# A helical minibinder on a clostridial HEAT repeat protein

The surface that the binder covers is a row of helices on a HEAT repeat domain-containing protein from Clostridia. It combines a patch of aromatic and aliphatic side chains with charged and polar neighbors. All structures and outcomes here come from model predictions, and none from experiment.

Target sequence: MQEPQNINELIRLMKNGRNESERIAAALDLGNFKSKEVVKALVEQLCIETSRAVQESIVSSLIKIGNENVAELAVELLKSDDAYLRNVGVEILATIGDSALEVFERMIMHPDKDVRQLVVNAIGEGQLKEAVMILRKVVEEDEEENVVAAAVEYLGEIGGSDEDKKAIKQALNRFSSPFFQYVGEVALKKLGG

Starting binder: MSEEMREKAYGFAEWKVAQLKKAEGNAGDYQILRKKVRKLLELLLNEDDVEEMLSKMDEIYNQ

Predicted complex (target, then binder):
Amino acid sequence: MQEPQNINELIRLMKNGRNESERIAAALDLGNFKSKEVVKALVEQLCIETSRAVQESIVSSLIKIGNENVAELAVELLKSDDAYLRNVGVEILATIGDSALEVFERMIMHPDKDVRQLVVNAIGEGQLKEAVMILRKVVEEDEEENVVAAAVEYLGEIGGSDEDKKAIKQALNRFSSPFFQYVGEVALKKLGG
Amino acid sequence: MSEEMREKAYGFAEWKVAQLKKAEGNAGDYQILRKKVRKLLELLLNEDDVEEMLSKMDEIYNQ
């Protein structure tokens, strides 16, 4: 049973601590609690924090918590105009892996192609073999050439089934750009065929 | 290397740099990317053609 006052005091210290050491310590201590309230506070502070050291402590705590609430809120980072926050979102999702699978399934249908791209990147950078079917669906169905290309490349790294090879071959018929053809040929070579 | 394969490899290098720049990767990130791209180019190209494409990729990155 968590003590609500202790959590509230840690959140205040993380947000309002006058020096980095105090904010770092509070951010790290919050990683011992898995509640939605703590995850929300960590993500909110991550988005406005100016100290890279504090930001890294917040990311460490989010990864330590590593639950579906973290996955849900990391998606908000993928939508950020700030490249650092988008990259951190990818890192968190890639690292927590299995807890993000339901989020990945939903987010490959997101209307923003840049968000779909970042989800594909998280799967690939995380080497998430449990998400191979998600990559295959992207290769088969996505309309955006850059998103499909990323999915093909990662499918070549973590896939291996006949269905994976078939999906790549069909995608090579859908997109004729020289770069896409190269990506598809490399992926098939990696998969043996 | 055929002209068709040259276009594919150049497009691939260009695509990789574009993704790095969109992520706002630094020079250290580029060096890591460069090593990965070399291995991927080697799957389909000979050594001289790989070096040519990496040189072109360096030019794209420095634009």

Residues numbered up to 63 belong to the binder, and all higher numbers to the target. Each variant is compared with its parent, the best design so far.

## Along the two contact helices

The first variant combines A9I and K22Y in the first helix. Binder A9 rests against target Y182, while K22 forms a salt bridge with D114, lies near the like-charged K113 and hydrogen-bonds to R86 through its backbone. In our computational screen, the pair is predicted to weaken binding greatly. No reliable pose emerges. Isoleucine may crowd Y182, and tyrosine cannot replace the salt bridge.

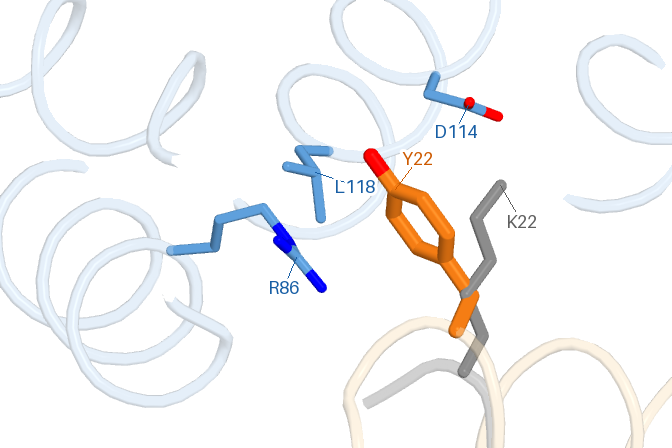
K22Y beside target R86, D114 and L118, with the old side chain gray, the new one orange and target residues blue. Only one of the repeated predictions is pictured each time, with dashes for its possible hydrogen bonds; the description keeps to bonds found in a majority of the models.

Next come K16E and L45R. K16 pairs with target E153, and loop residue L45 only grazes Y182. With these edits, predicted binding comes out much weaker than for the parent. The binder's placement becomes uncertain, plausibly because E16 turns an attraction to E153 into repulsion.

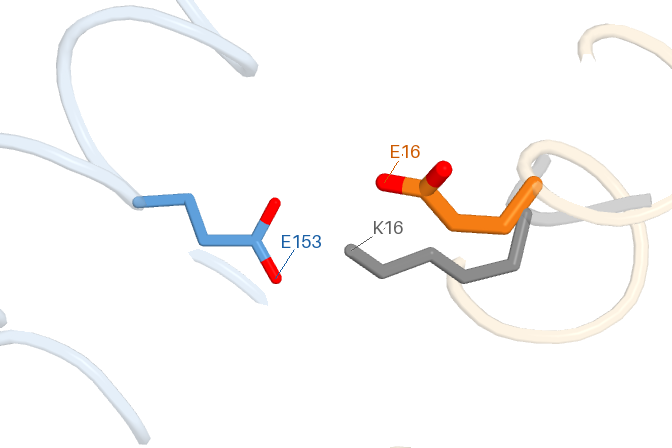
K16E near target E153, with the variant overlaid on the parent's pose.

W15F is paired with Q19K. W15 hydrogen-bonds to target N146 and lies against A149, A150, F179 and V183; Q19 brushes Q117. We'd expect this variant to bind far more weakly than the parent. It has no dependable pose. Phenylalanine lacks a hydrogen-bond donor, but the added charge at 19 could equally be responsible.

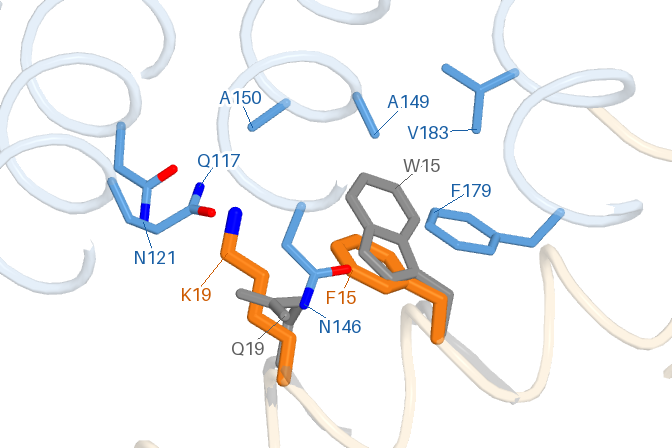
W15F and Q19K near target Q117, N146, A149 and F179, overlaid on the parent's pose.

In the second helix, L41N accompanies L43F. L41 meets target Y182 through both packing and a backbone hydrogen bond, while L43 leans on K190. The edits leave a much weaker binder in the prediction. No convincing pose forms, perhaps because asparagine is a poor nonpolar partner for the tyrosine ring.

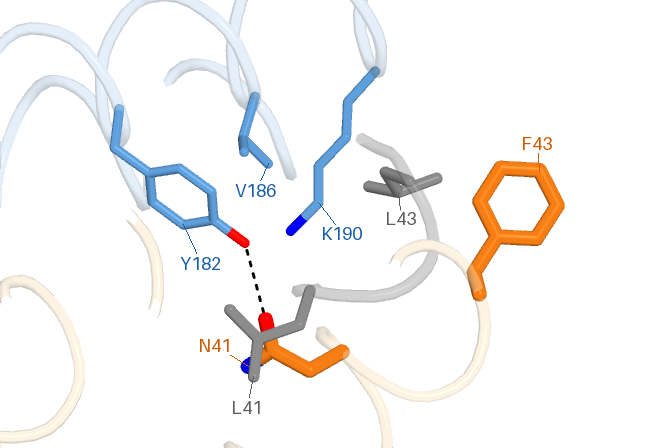
L41N and L43F with target Y182, V186 and K190.

## The first helix and its loop

W15Y comes with E24G, replacing the tryptophan beside target N146 and F179 and the loop glutamate that touches A83. Next to the parent, this variant is predicted to bind better. Y15 covers just A149 and F179, G24 scarcely reaches A83, and Q19 gains a hydrogen bond to Q117. The smaller ring may let the helix settle differently, though neither edit is tested alone. Both are carried forward.

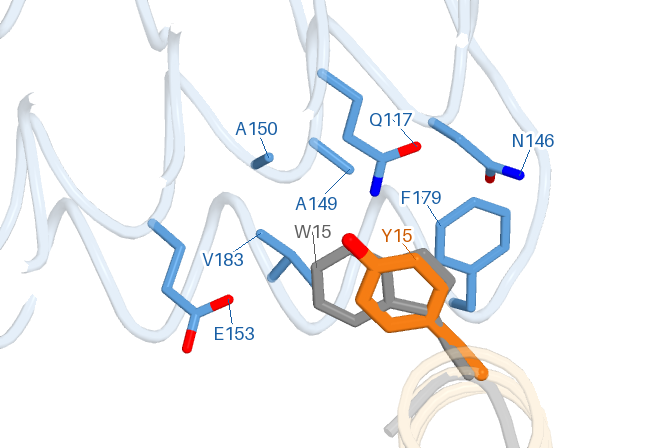
W15Y among target Q117, N146, A149, A150 and F179.

K22A and A23V alter the helix end, where K22 engages target D114 and R86 and the A23 backbone hydrogen-bonds to N87. Predicted affinity falls relative to the parent. Neither new residue holds a lasting contact, and the Q19–Q117 bond disappears. Losing the salt bridge probably loosens this end, and valine suits a helix less well than alanine.

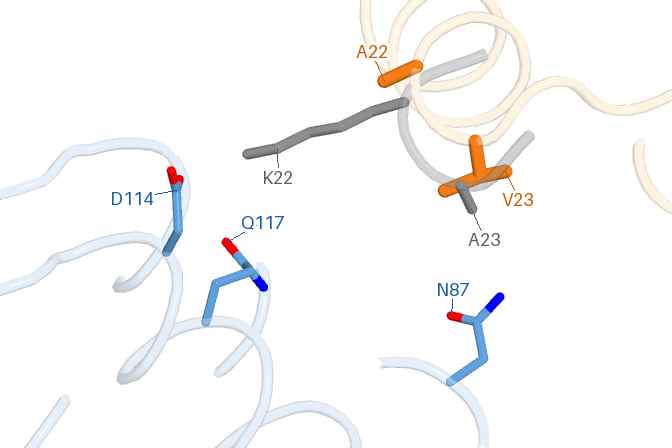
K22A and A23V with target N87, D114 and Q117.

K8Y and K22M replace both K8, which runs along target P178, Q181 and Y182 to pair with E185, and the lysine paired with D114. The screen predicts a large loss of binding. Y8 keeps most of the packing, but both salt bridges vanish, as do the Y15–A149 and Q19–Q117 contacts. Neutral side chains appear to be poor substitutes beside these acids.

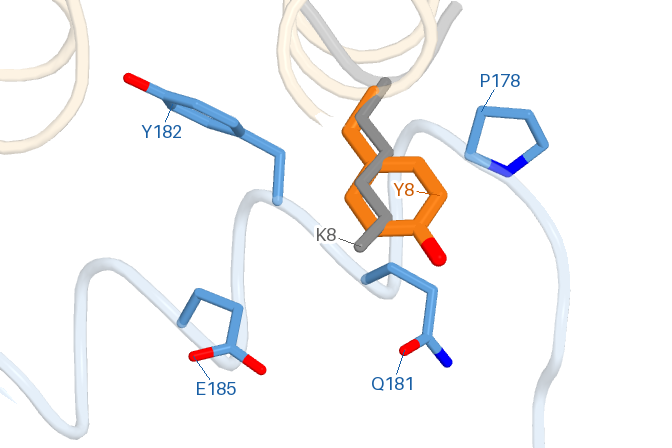
K8Y with target P178, Q181, Y182 and E185.

K8N and Y15V shorten the lysine that reaches target E185 and the tyrosine on A149 and F179. Modelled binding comes out weaker than the parent's. N8 retains only P178 and Y182, and V15 only F179. F12 gains contact with F179, but the hydrogen bonds to Q117 and R86 are lost. The shorter side chains probably cover too little surface.

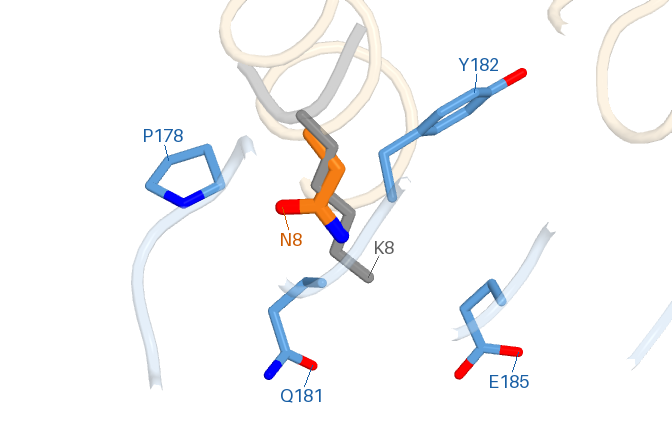
K8N with target P178, Q181, Y182 and E185.

## Around target Y182

M5L and L43A change M5, which lies on target Y182, and L43, which in this parent contacts K189 and K190. We'd expect binding far weaker than the parent's. L5 now touches P178 and A43 touches Y182, while Y15 loses A149 and Q19 loses Q117. These changes of partner suggest that the whole binder shifts.

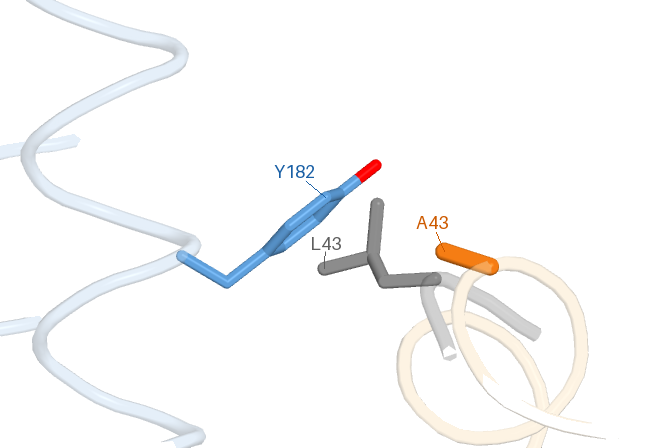
L43A near target Y182, with the parent overlaid on the variant's pose.

G11N and L41M replace a glycine just within reach of target F179 and the leucine against Y182. Together they leave a binder predicted to be much weaker. Its pose is unresolved. There may be no room for a side chain at 11, or the site at 41 may prefer leucine's shape.

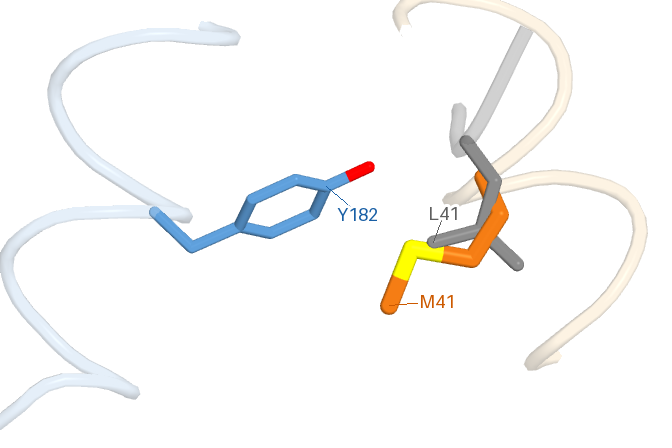
L41M beside target Y182.

K8Y returns with F12W. K8 pairs with target E185, and F12 sits on Y182 and V183. Next to the parent, the variant is predicted to bind far worse. No trustworthy pose is found. Tryptophan may be too bulky, although the missing charge at 8 could suffice.

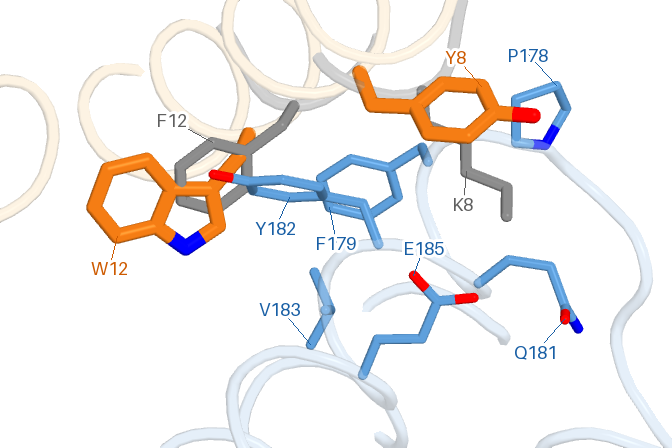
K8Y and F12W with target F179, Y182, V183 and E185.

F12Y adds a hydroxyl to the ring on target Y182 and V183, while M57L changes a third-helix residue with no lasting target contact. Computed affinity falls sharply. Y12 keeps the same partners and L57 stays off the target, but the backbones of L40 and L41 lose their hydrogen bonds to Y182. The hydroxyl may disturb this snug site, or M57L may alter the binder's own packing.

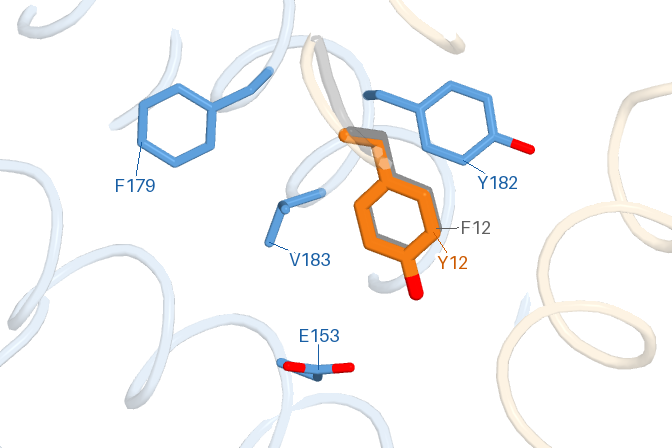
F12Y with target E153, F179, Y182 and V183.

## The second helix and the nonpolar patch

G24E and L40Q replace the loop glycine that skims target A83 and a leucine whose backbone hydrogen-bonds to Y182. In the screen, they are predicted to strengthen binding. E24 regains contact with A83. Q40 keeps the backbone bond, rests on V186 and hydrogen-bonds to E153, which also gains a salt bridge from binder K36. Glutamine seems suited to this border between nonpolar and acidic surface, though the restored glutamate may contribute. This variant becomes the parent.

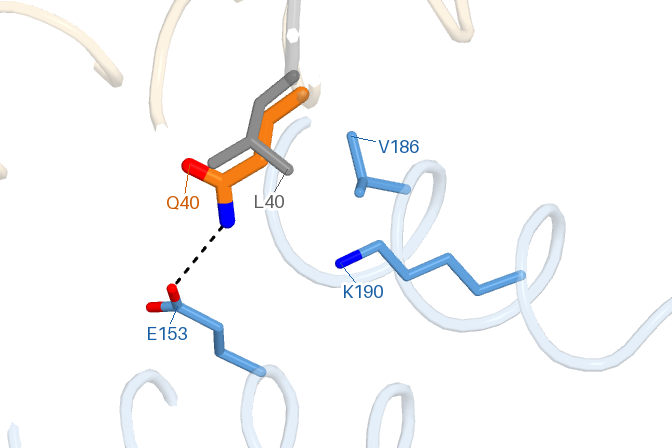
L40Q with target E153, V186 and K190.

A9G and L44A trim the alanine on target Y182 and the leucine spanning Y182, E185 and V186. With both, predicted binding comes out far weaker. G9 loses contact, A44 only grazes Y182 and K189, and the K36–E153 and L41–Y182 bonds disappear. The edits probably leave a gap around Y182, and glycine may also destabilize the helix.

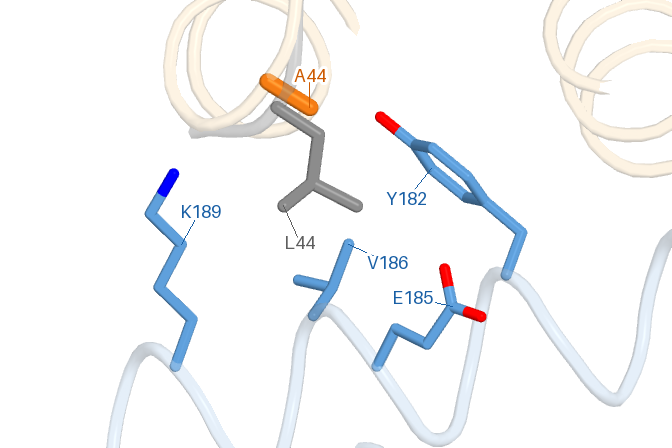
L44A with target Y182, E185, V186 and K189.

L44A is also tried with Q19S, which shortens a glutamine now only lightly touching target Q117 and N146. We'd expect much weaker binding than the parent's. The model settles on no clear pose. Large losses with different companion edits suggest that leucine's bulk at 44 matters.

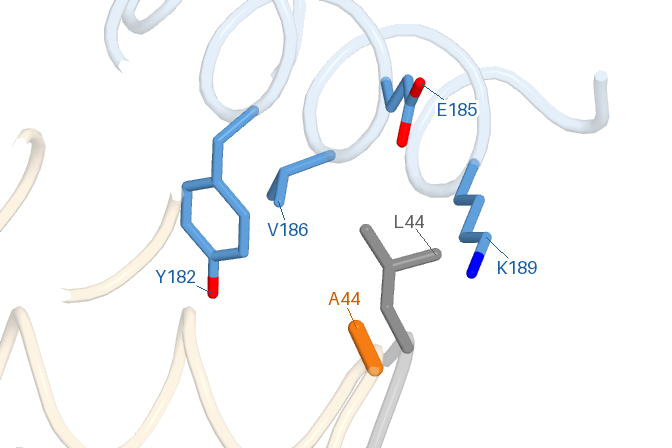
L44A among target Y182, E185, V186 and K189.

F12L and L45F remove the ring on target Y182 and V183 and add one at the fringe of Y182. This leaves a far weaker binder, by prediction. L12 reaches only Y182, and F45 remains peripheral. Y15 gains a hydrogen bond to the N146 backbone, but the A9–Y182, K36–E153 and L43–K189 contacts are lost. Leucine apparently fills the site less well than phenylalanine.

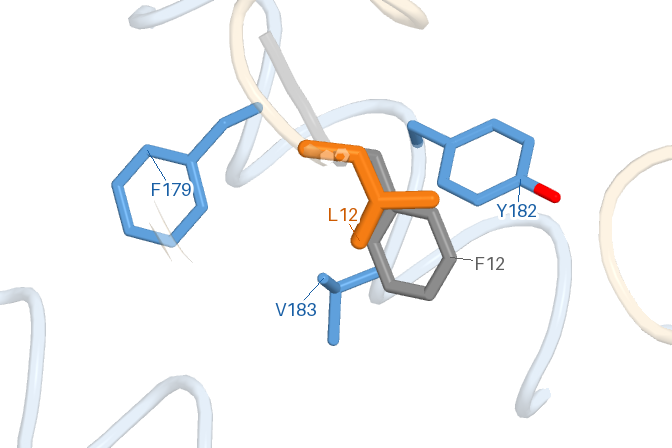
F12L with target F179, Y182 and V183.

F12A and E24I replace the same ring and the glutamate on target A83. Next to the parent, this variant is expected to bind much worse. It yields no credible pose, probably because alanine leaves a cavity over Y182 and V183, though I24 may contribute.

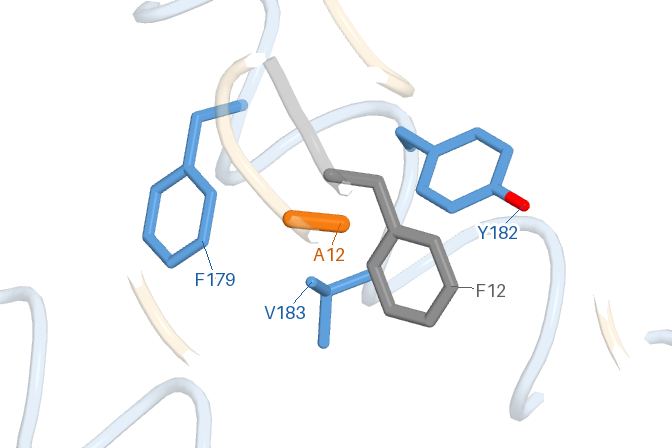
F12A with target F179, Y182 and V183.

A9R and L44I enlarge the alanine on target Y182 and reshape the leucine across Y182, E185 and V186. Predicted affinity falls steeply. R9 still touches Y182, but I44 contacts only V186 and K189. Y15 gains contacts with A150 and V183, K36 trades E153 for E125, and Q40 and L41 lose their backbone bonds to Y182. Arginine's length or isoleucine's branching may displace the second helix.

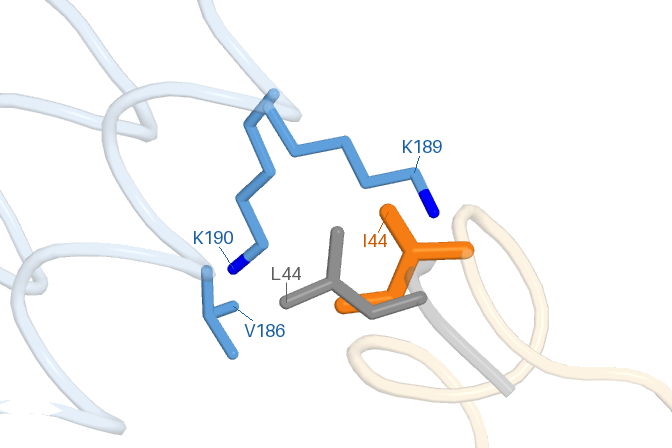
L44I with target V186, K189 and K190, with the parent overlaid on the variant's pose.

## What the target asks of a binder

The best design overall comes from the G24E and L40Q variant. It differs from the start only by W15Y and L40Q, has a confidently modelled interface and is predicted to bind far better.

Final binder: MSEEMREKAYGFAEYKVAQLKKAEGNAGDYQILRKKVRKQLELLLNEDDVEEMLSKMDEIYNQ

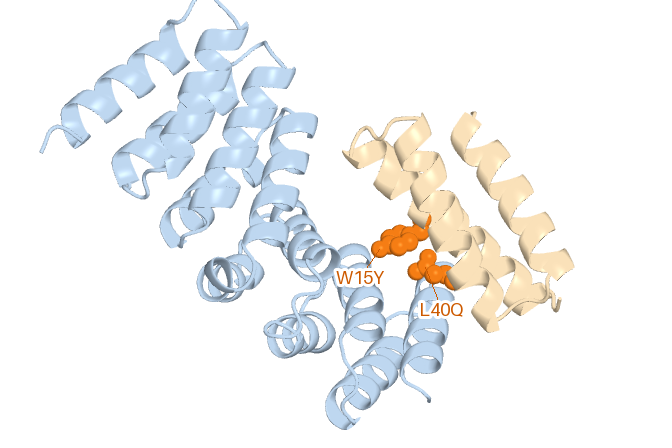
The final complex, with the target pale blue, the binder pale orange and side chains that differ from the start as orange spheres.

Because edits come in pairs, the preferences at single positions are inferences. The predictions favor a close nonpolar fit around target Y182, supplied by binder M5, a small A9, an aromatic F12, and L41 and L44. The backbones at 40 and 41 hydrogen-bond to that tyrosine, while L43 rests against K189 and K190.

Around this center, they favor tyrosine at 15 against A149 and F179, and glutamine at 40 between V186 and E153. Lysines meet the target's acids: K8 with E185, K16 with E153, K22 with D114, and K36 with E153 and E157. The changes to avoid are removing or reversing these positive charges, resizing the side chains at 9 and 12, and shortening or reshaping the leucines of the second helix.